Student: Which surface of the target does this minibinder cover?

Tutor: A patch of helices and loops on a bacterial transcriptional activator domain-containing protein from Brevundimonas sp., where a tryptophan, prolines and leucines lie among charged side chains. All structures and binding effects here are computed estimates, not measurements.

Student: The target sequence is: DDALTLYRLGRLLARRGDHAEAAPLFSRSVAIEPWGENAWMKLALSLQALGDDAAALKACREVVRLQPENEEAKRLTLQLVLSTQRAPAAIRLSSGQPAGVAFSGGPTPDWMRIGPAAGAPLKPSARPHTPEARA

The starting binder is: MSREEVKKVLSEVFSLAGKEPSEESIDKMVDLLLEGSEESFLKLVKIMASELKGINPKAKEILKEIAEKARFGEEYSPRDELNMIRYYFEKLK

A model of the two together, with the target as the first chain:
């Protein structure tokens, strides 16, 4: 599988609203080609649609790092920052924690792990998933 | 991407290899990148190889990767190619 094929398939799924299926494909795409700005952006949008605003923010920050002039990505970053700051603890605890699990070493789906090594695809913006860096 | 943005990024990318190509060389590489054909990209890689000859022992390997990862045609994006080139030049450090 190559990054372009994964990206194209992910786009088809995302157009149908199948974000749960699309996000893993985008994630695999950026693991292969971490410079893939469009794949990072689509990953961010699919993660947002799934309610995982924290993971979406991480992906969106990669878009901004790759293209600092991307106004859509900057707008989405602000939106996601505000959304993650407003998430009440009750939602985190009572509604089945979709957003934050990627940080704590909880149930992190394989597609949410970016690259086989934690640092490779995120090196310029280096965001370890946990303090232990096991994921 | 504007021509000026491409030139700035390409100059920054060569700084990672410790190289400051001539204005003529940079301008030529910018033109080739913006053309976006396979032929123009191969010429671009040859110029990069010439600029890095003898400077960095990892240069040959990263240029091989850059050539293998390049894309062309309707989905060509100069920004994506520059991001890819930067990614591999960062490995020189």
């Amino acid at each position: 599988d190559d990054a372009l094929t994964l990206y194209r398939l992910g786009r088809l799924l995302a157009r149908r609203g199948d974000h749960a299926e699309a996000a893993p494909l985008f994630s695999r795409s950026v693991a292969i080609e971490p410079w893939g700005e469009n794949a990072w952006m689509k990953l961010a949008l699919s993660l947002q649609a799934l309610g995982d605003d924290a993971a979406a923010l991480k992906a969106c920050r990669e878009v901004v790092r790759l293209q600092p002039e991307n106004e859509e990505a900057k707008r989405l970053t602000l939106q996601l920052v505000l959304s993650t700051q407003r998430a009440p603890a009750a939602i985190r605890l009572s509604s089945g924690q979709p957003a934050g699990v990627a940080f704590s070493g909880g149930p992190t789906p394989d597609w949410m792990r970016i690259g086989p090594a934690a640092g490779a695809p995120l090196k310029p913006s280096a965001r370890p998933h946990t303090p232990e860096a096991r994921a | 991407m504007s021509r000026e943005e491409v030139k700035k990024v390409l100059s920054e990318v060569f700084s990672l290899a410790g190289k400051e190509p001539s204005e003529e060389s940079i301008d030529k590489m910018v033109d080739l990148l913006l053309e976006g054909s396979e032929e123009s990209f191969l010429k671009l890689v040859k110029i990069m190889a010439s600029e890095l000859k003898g400077i960095n022992p990892k240069a040959k390997e990263i240029l091989k990767e850059i050539a293998e990862k390049a894309r062309f045609g309707e989905e060509y994006s100069p920004r994506d190619e520059l991001n890819m080139i930067r990614y591999y030049f960062e490995k020189l450090k």

What happens to affinity with K60S+R71K?

Tutor: Binder Lys60, in helix 4, has no steady target contact, while loop residue Arg71 rests against target Leu4 and forms a salt bridge with Glu33. Predicted affinity falls. The mutant has no reliable docking position, and this pair alone cannot show which replacement is responsible.

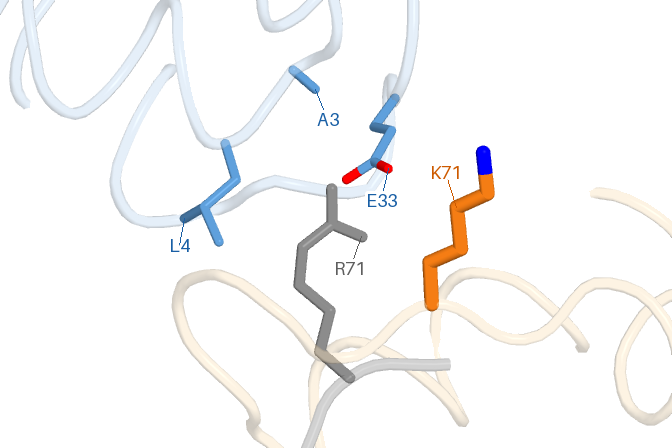
R71K on the earlier pose near target Ala3, Leu4 and Glu33, with the old side chain gray, the new one orange and target residues blue. Here and below, any dashes link polar atoms that lie close in one sampled model; the text counts only contacts that most of the models share.

Student: Is K69I+D80E deleterious to binding?

Tutor: Binder Lys69, in helix 4, lies against target Trp35, and binder Asp80, in helix 5, sits near the similarly charged target Glu37. Yes, it is predicted to be deleterious, with no dependable pose. Glutamate keeps the negative charge, but either replacement could be at fault.

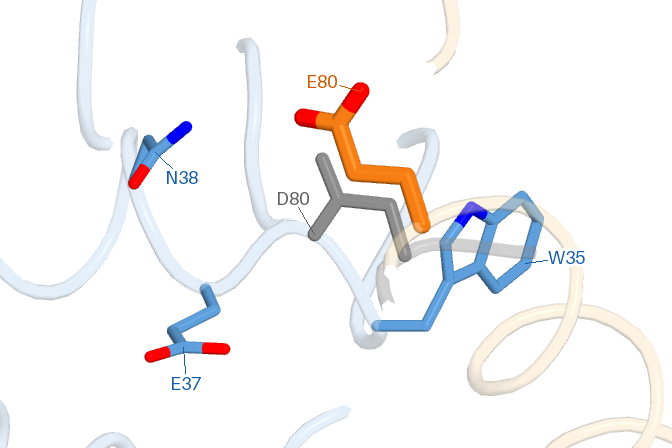
D80E on the earlier pose, beside target Trp35, Glu37 and Asn38.

Student: Does R71K alone impair binding, given that arginine's contacts with target Leu4 and Glu33?

Tutor: No, predicted binding is left intact, and the start remains the running best. The pose shifts, and lysine keeps the Glu33 salt bridge without touching Leu4. That suggests the earlier loss involves K60S, alone or in combination.

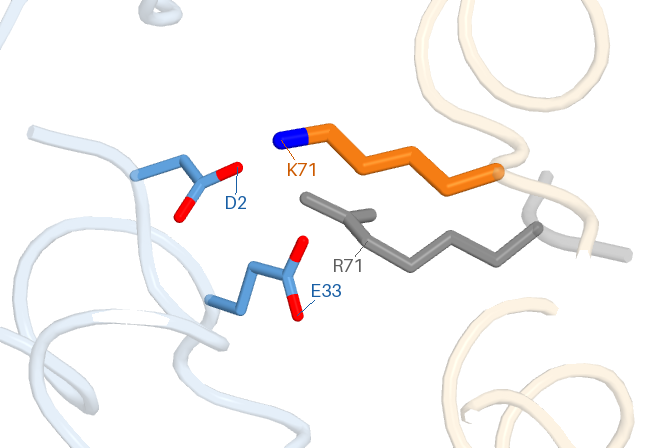
R71K in the new pose, near target Asp2 and Glu33.

Student: Suppose K69W+Y88F goes in. What happens to binding?

Tutor: Binder Lys69 and Tyr88, the latter in helix 5, both touch target Trp35. Modelled binding decreases, and the placement becomes uncertain. A bulky new ring or a missing hydroxyl could disturb that packing, but the two are not separated here.

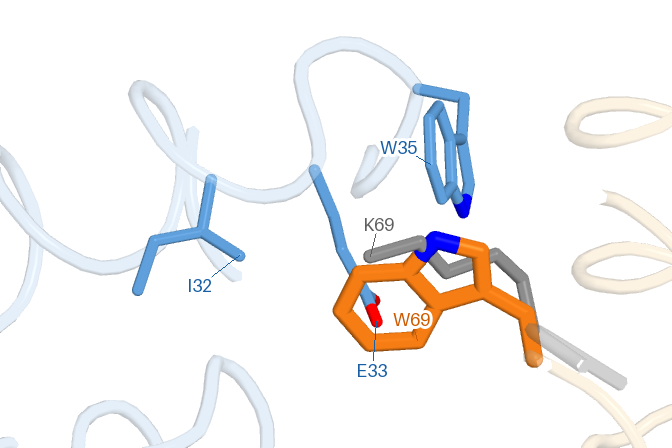
K69W on the earlier pose, near target Ile32, Glu33 and Trp35.

Student: Might the E75M mutant be expected to bind more poorly?

Tutor: Glu75, in a binder loop, forms a salt bridge with target Arg8. Yes, poorer binding is expected. No trustworthy pose emerges, plausibly because neutral methionine cannot maintain the charge pair.

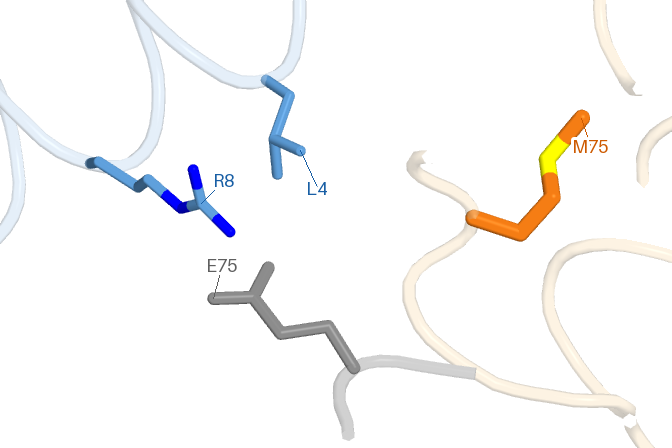
E75M on the earlier pose, near target Leu4 and Arg8.

Student: Is binding preserved with K69L, which changes only the lysine lying against target Trp35?

Tutor: No, it is predicted to be reduced, with no clear docking position. All three mutants with a hydrophobic residue here fare worse, though only this one isolates the position. Lysine's charge or flexibility may matter.

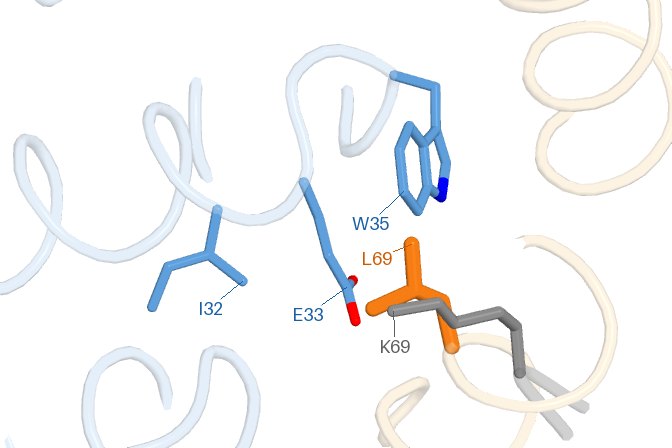
K69L beside target Ile32, Glu33 and Trp35.

Student: What happens to affinity when E20S+D80T is introduced?

Tutor: Binder Glu20, in a loop, makes no lasting target contact, and binder Asp80 faces the negative charge of target Glu37. Predicted affinity rises sharply, making this the running best. The pose shifts: binder Thr80 and Asn83 both hydrogen-bond to target Glu37, and binder Arg79 gains a salt bridge with target Glu69. Trading repulsion for a hydrogen bond is the likely reason, although Ser20, still without steady contact, may contribute.

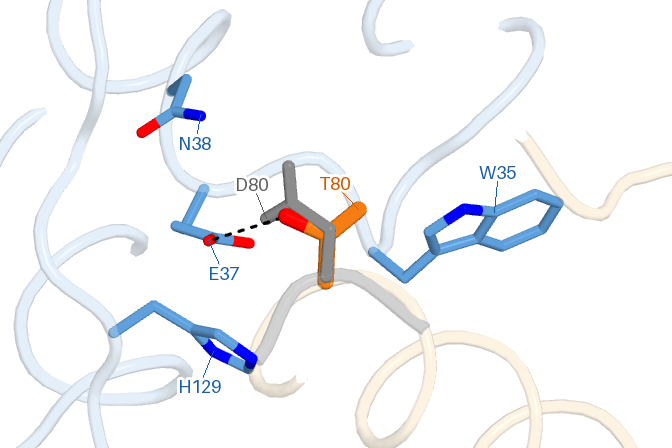
D80T in the new pose, with target Trp35, Glu37, Asn38 and His129.

Student: With that pair carried forward, is M84V deleterious?

Tutor: Met84, in binder helix 5, presses against target Trp35. Yes, it is predicted to be severely deleterious, leaving no reliable pose. Valine is shorter and branches near the backbone, so it may both miss the tryptophan and suit the helix less well.

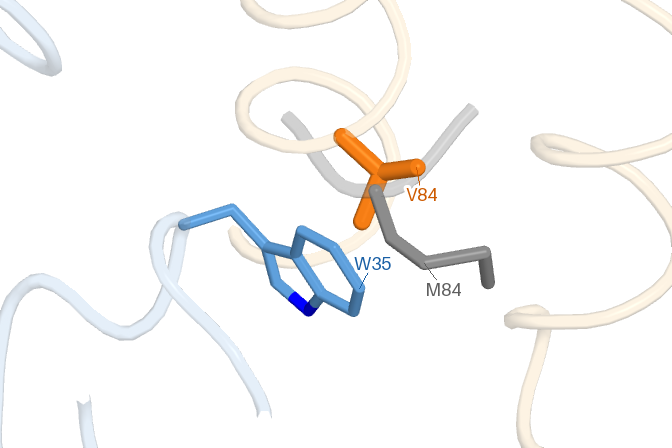
M84V beside target Trp35.

Student: Does N83V impair binding?

Tutor: Asn83, in binder helix 5, touches target Trp35 and Leu66 and hydrogen-bonds to Glu37 and the Leu66 backbone. Yes, modelled binding is greatly impaired, and the mutant cannot be placed with confidence. Valine's side chain forms no hydrogen bonds, which probably explains the loss.

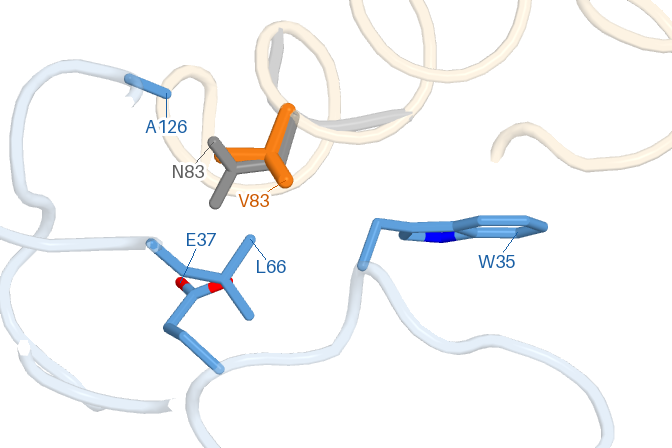
N83V on the earlier pose, with target Trp35, Glu37, Leu66 and Ala126.

Student: Say S37T is introduced into the binder. What happens?

Tutor: Binder Ser37 lies in a loop with no steady target contact. Predicted binding increases, and the replacement joins the running best. Threonine has no steady contact either; the pose shifts, and binder Arg71 loses a salt bridge with target Asp2. These contacts do not explain the gain.

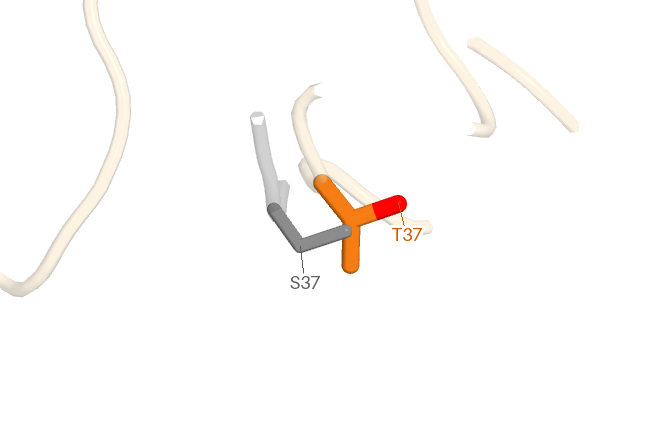
S37T, with no target residue close enough to draw.

Student: Might T80Q be expected to bind more poorly?

Tutor: Binder Thr80 hydrogen-bonds to target Glu37. Yes, much poorer binding is expected. Glutamine touches Glu37 without that bond, and binder Arg71 comes away from target Leu4. Being neutral and polar seems insufficient here; threonine's short reach may place its hydroxyl just where it is needed.

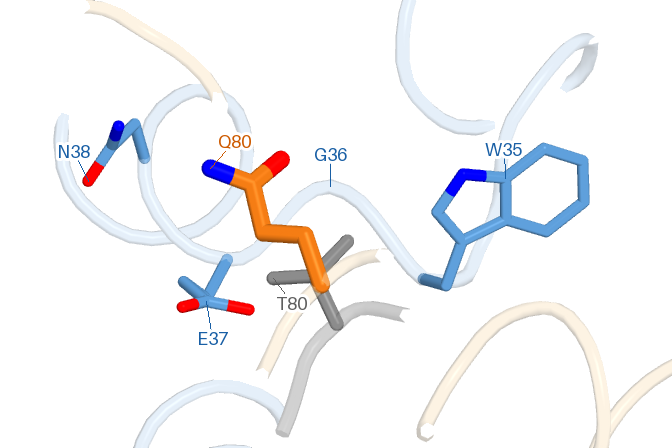
T80Q in the new pose, with target Trp35, Gly36, Glu37 and Asn38.

Student: Is binding preserved in the E81Q mutant?

Tutor: Glu81 sits in binder helix 5 without a lasting target contact. Binding is predicted to be preserved and improved, so the running best takes this replacement too. Gln81 also lacks steady contact, but binder Glu75 now touches target Leu4 and Tyr7. Binder Arg71 switches its salt bridge from target Glu33 to Asp2, and binder Lys69 leaves target Trp35. Removing a negative charge may help against this rather acidic patch, though indirectly.

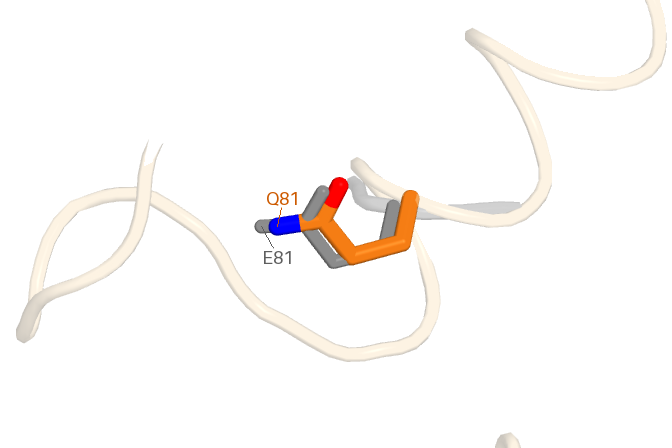
E81Q, with no target residue near enough to show.

Student: What happens to affinity with N83R?

Tutor: Binder Asn83 now nestles against target Trp35 and Leu66, hydrogen-bonding to both backbones and to Glu37. Computed affinity falls steeply, with no dependable pose. Arginine could in principle pair with Glu37, but is probably too long. Together with valine, it suggests this spot needs both compactness and hydrogen bonding.

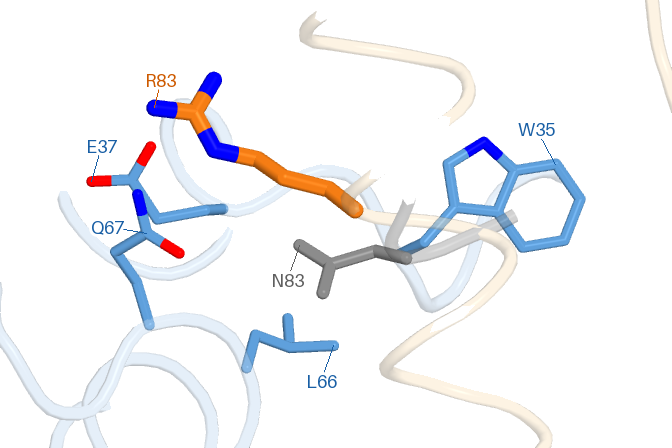
N83R among target Trp35, Glu37, Leu66 and Gln67.

Student: Is Y88F deleterious by itself?

Tutor: Binder Tyr88 leans on target Trp35. No, it is predicted to be neutral, and the running best keeps tyrosine. Phenylalanine makes the same contact, so the hydroxyl looks dispensable. This points toward K69W in the earlier pair, although the binder differs in other ways now.

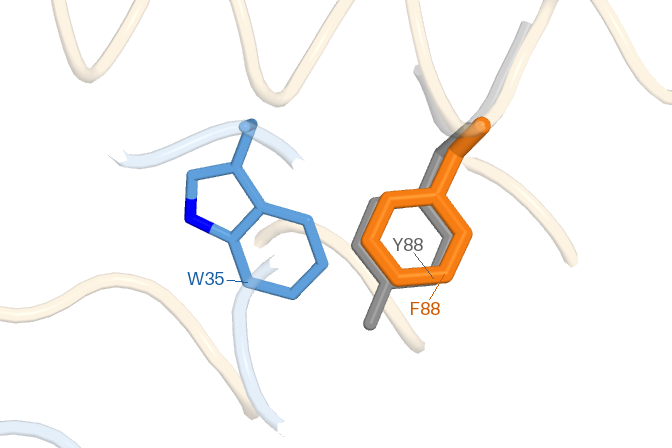
Y88F beside target Trp35.

Student: Does Y87S impair binding?

Tutor: Tyr87, in binder helix 5, covers target Pro34 and Trp35. Yes, predicted binding is badly impaired. Serine still touches Trp35 but not Pro34, and binder Arg79 loses its packing against target Leu66. Binder Arg86 also moves away from the like charge of target Arg65, but that apparently cannot offset losing the ring's broad surface.

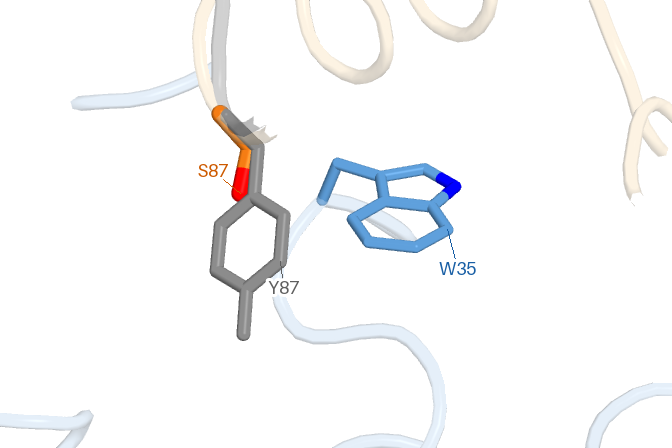
Y87S in the new pose, beside target Trp35.

Student: And if R86K is introduced, what happens to binding?

Tutor: Arg86, in binder helix 5, sits close to the positive target Arg65. Predicted binding stays put, as does the running best. Lysine makes no steady target contact, so the repulsion it avoids is probably minor.

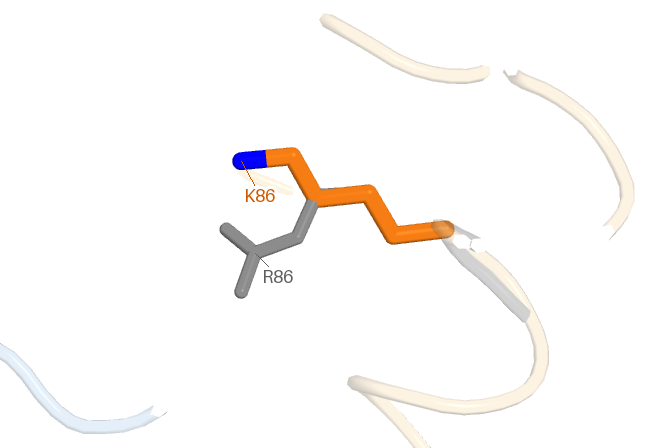
R86K in the new pose, with no target residue close enough to draw.

Student: Which design is best overall?

Tutor: The one carrying E20S+S37T+D80T+E81Q. It is predicted to bind far better than the start, with a confidently modelled interface. Its sequence is: MSREEVKKVLSEVFSLAGKSPSEESIDKMVDLLLEGTEESFLKLVKIMASELKGINPKAKEILKEIAEKARFGEEYSPRTQLNMIRYYFEKLK

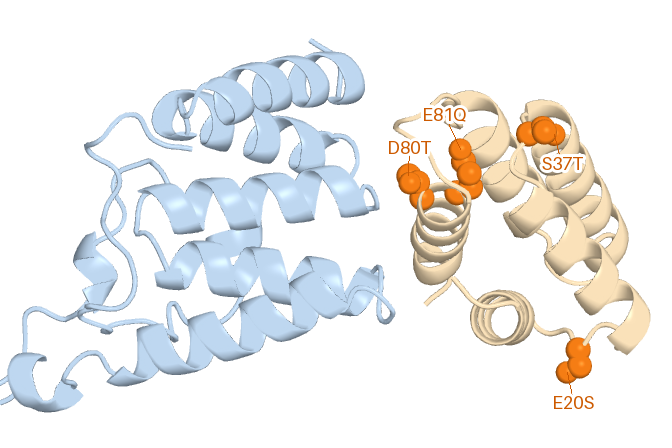
The whole final complex, with the target pale blue, the binder pale orange and side chains that differ from the start as orange spheres.

Student: So what does this target want from a binder?

Tutor: The predictions favor a helix 5 that packs around target Trp35 and offers hydrogen bonds to target Glu37. On the binder, that means long, hydrophobic Met84, the broad ring of Tyr87, and either tyrosine or phenylalanine at 88, alongside compact, neutral, polar Thr80 and Asn83. Complementary charges surround this core: binder Glu75 with target Arg8, binder Arg79 with target Glu69, and a positive residue at binder position 71 with target Asp2 or Glu33. Binder Thr37 and Gln81 are favored too, without steady contacts of their own.

The predictions argue against shrinking binder residues 84 or 87, putting an acid or a longer side chain at 80, placing a hydrophobic or bulky residue at 83, and, at least in the starting design, making 69 or 75 hydrophobic.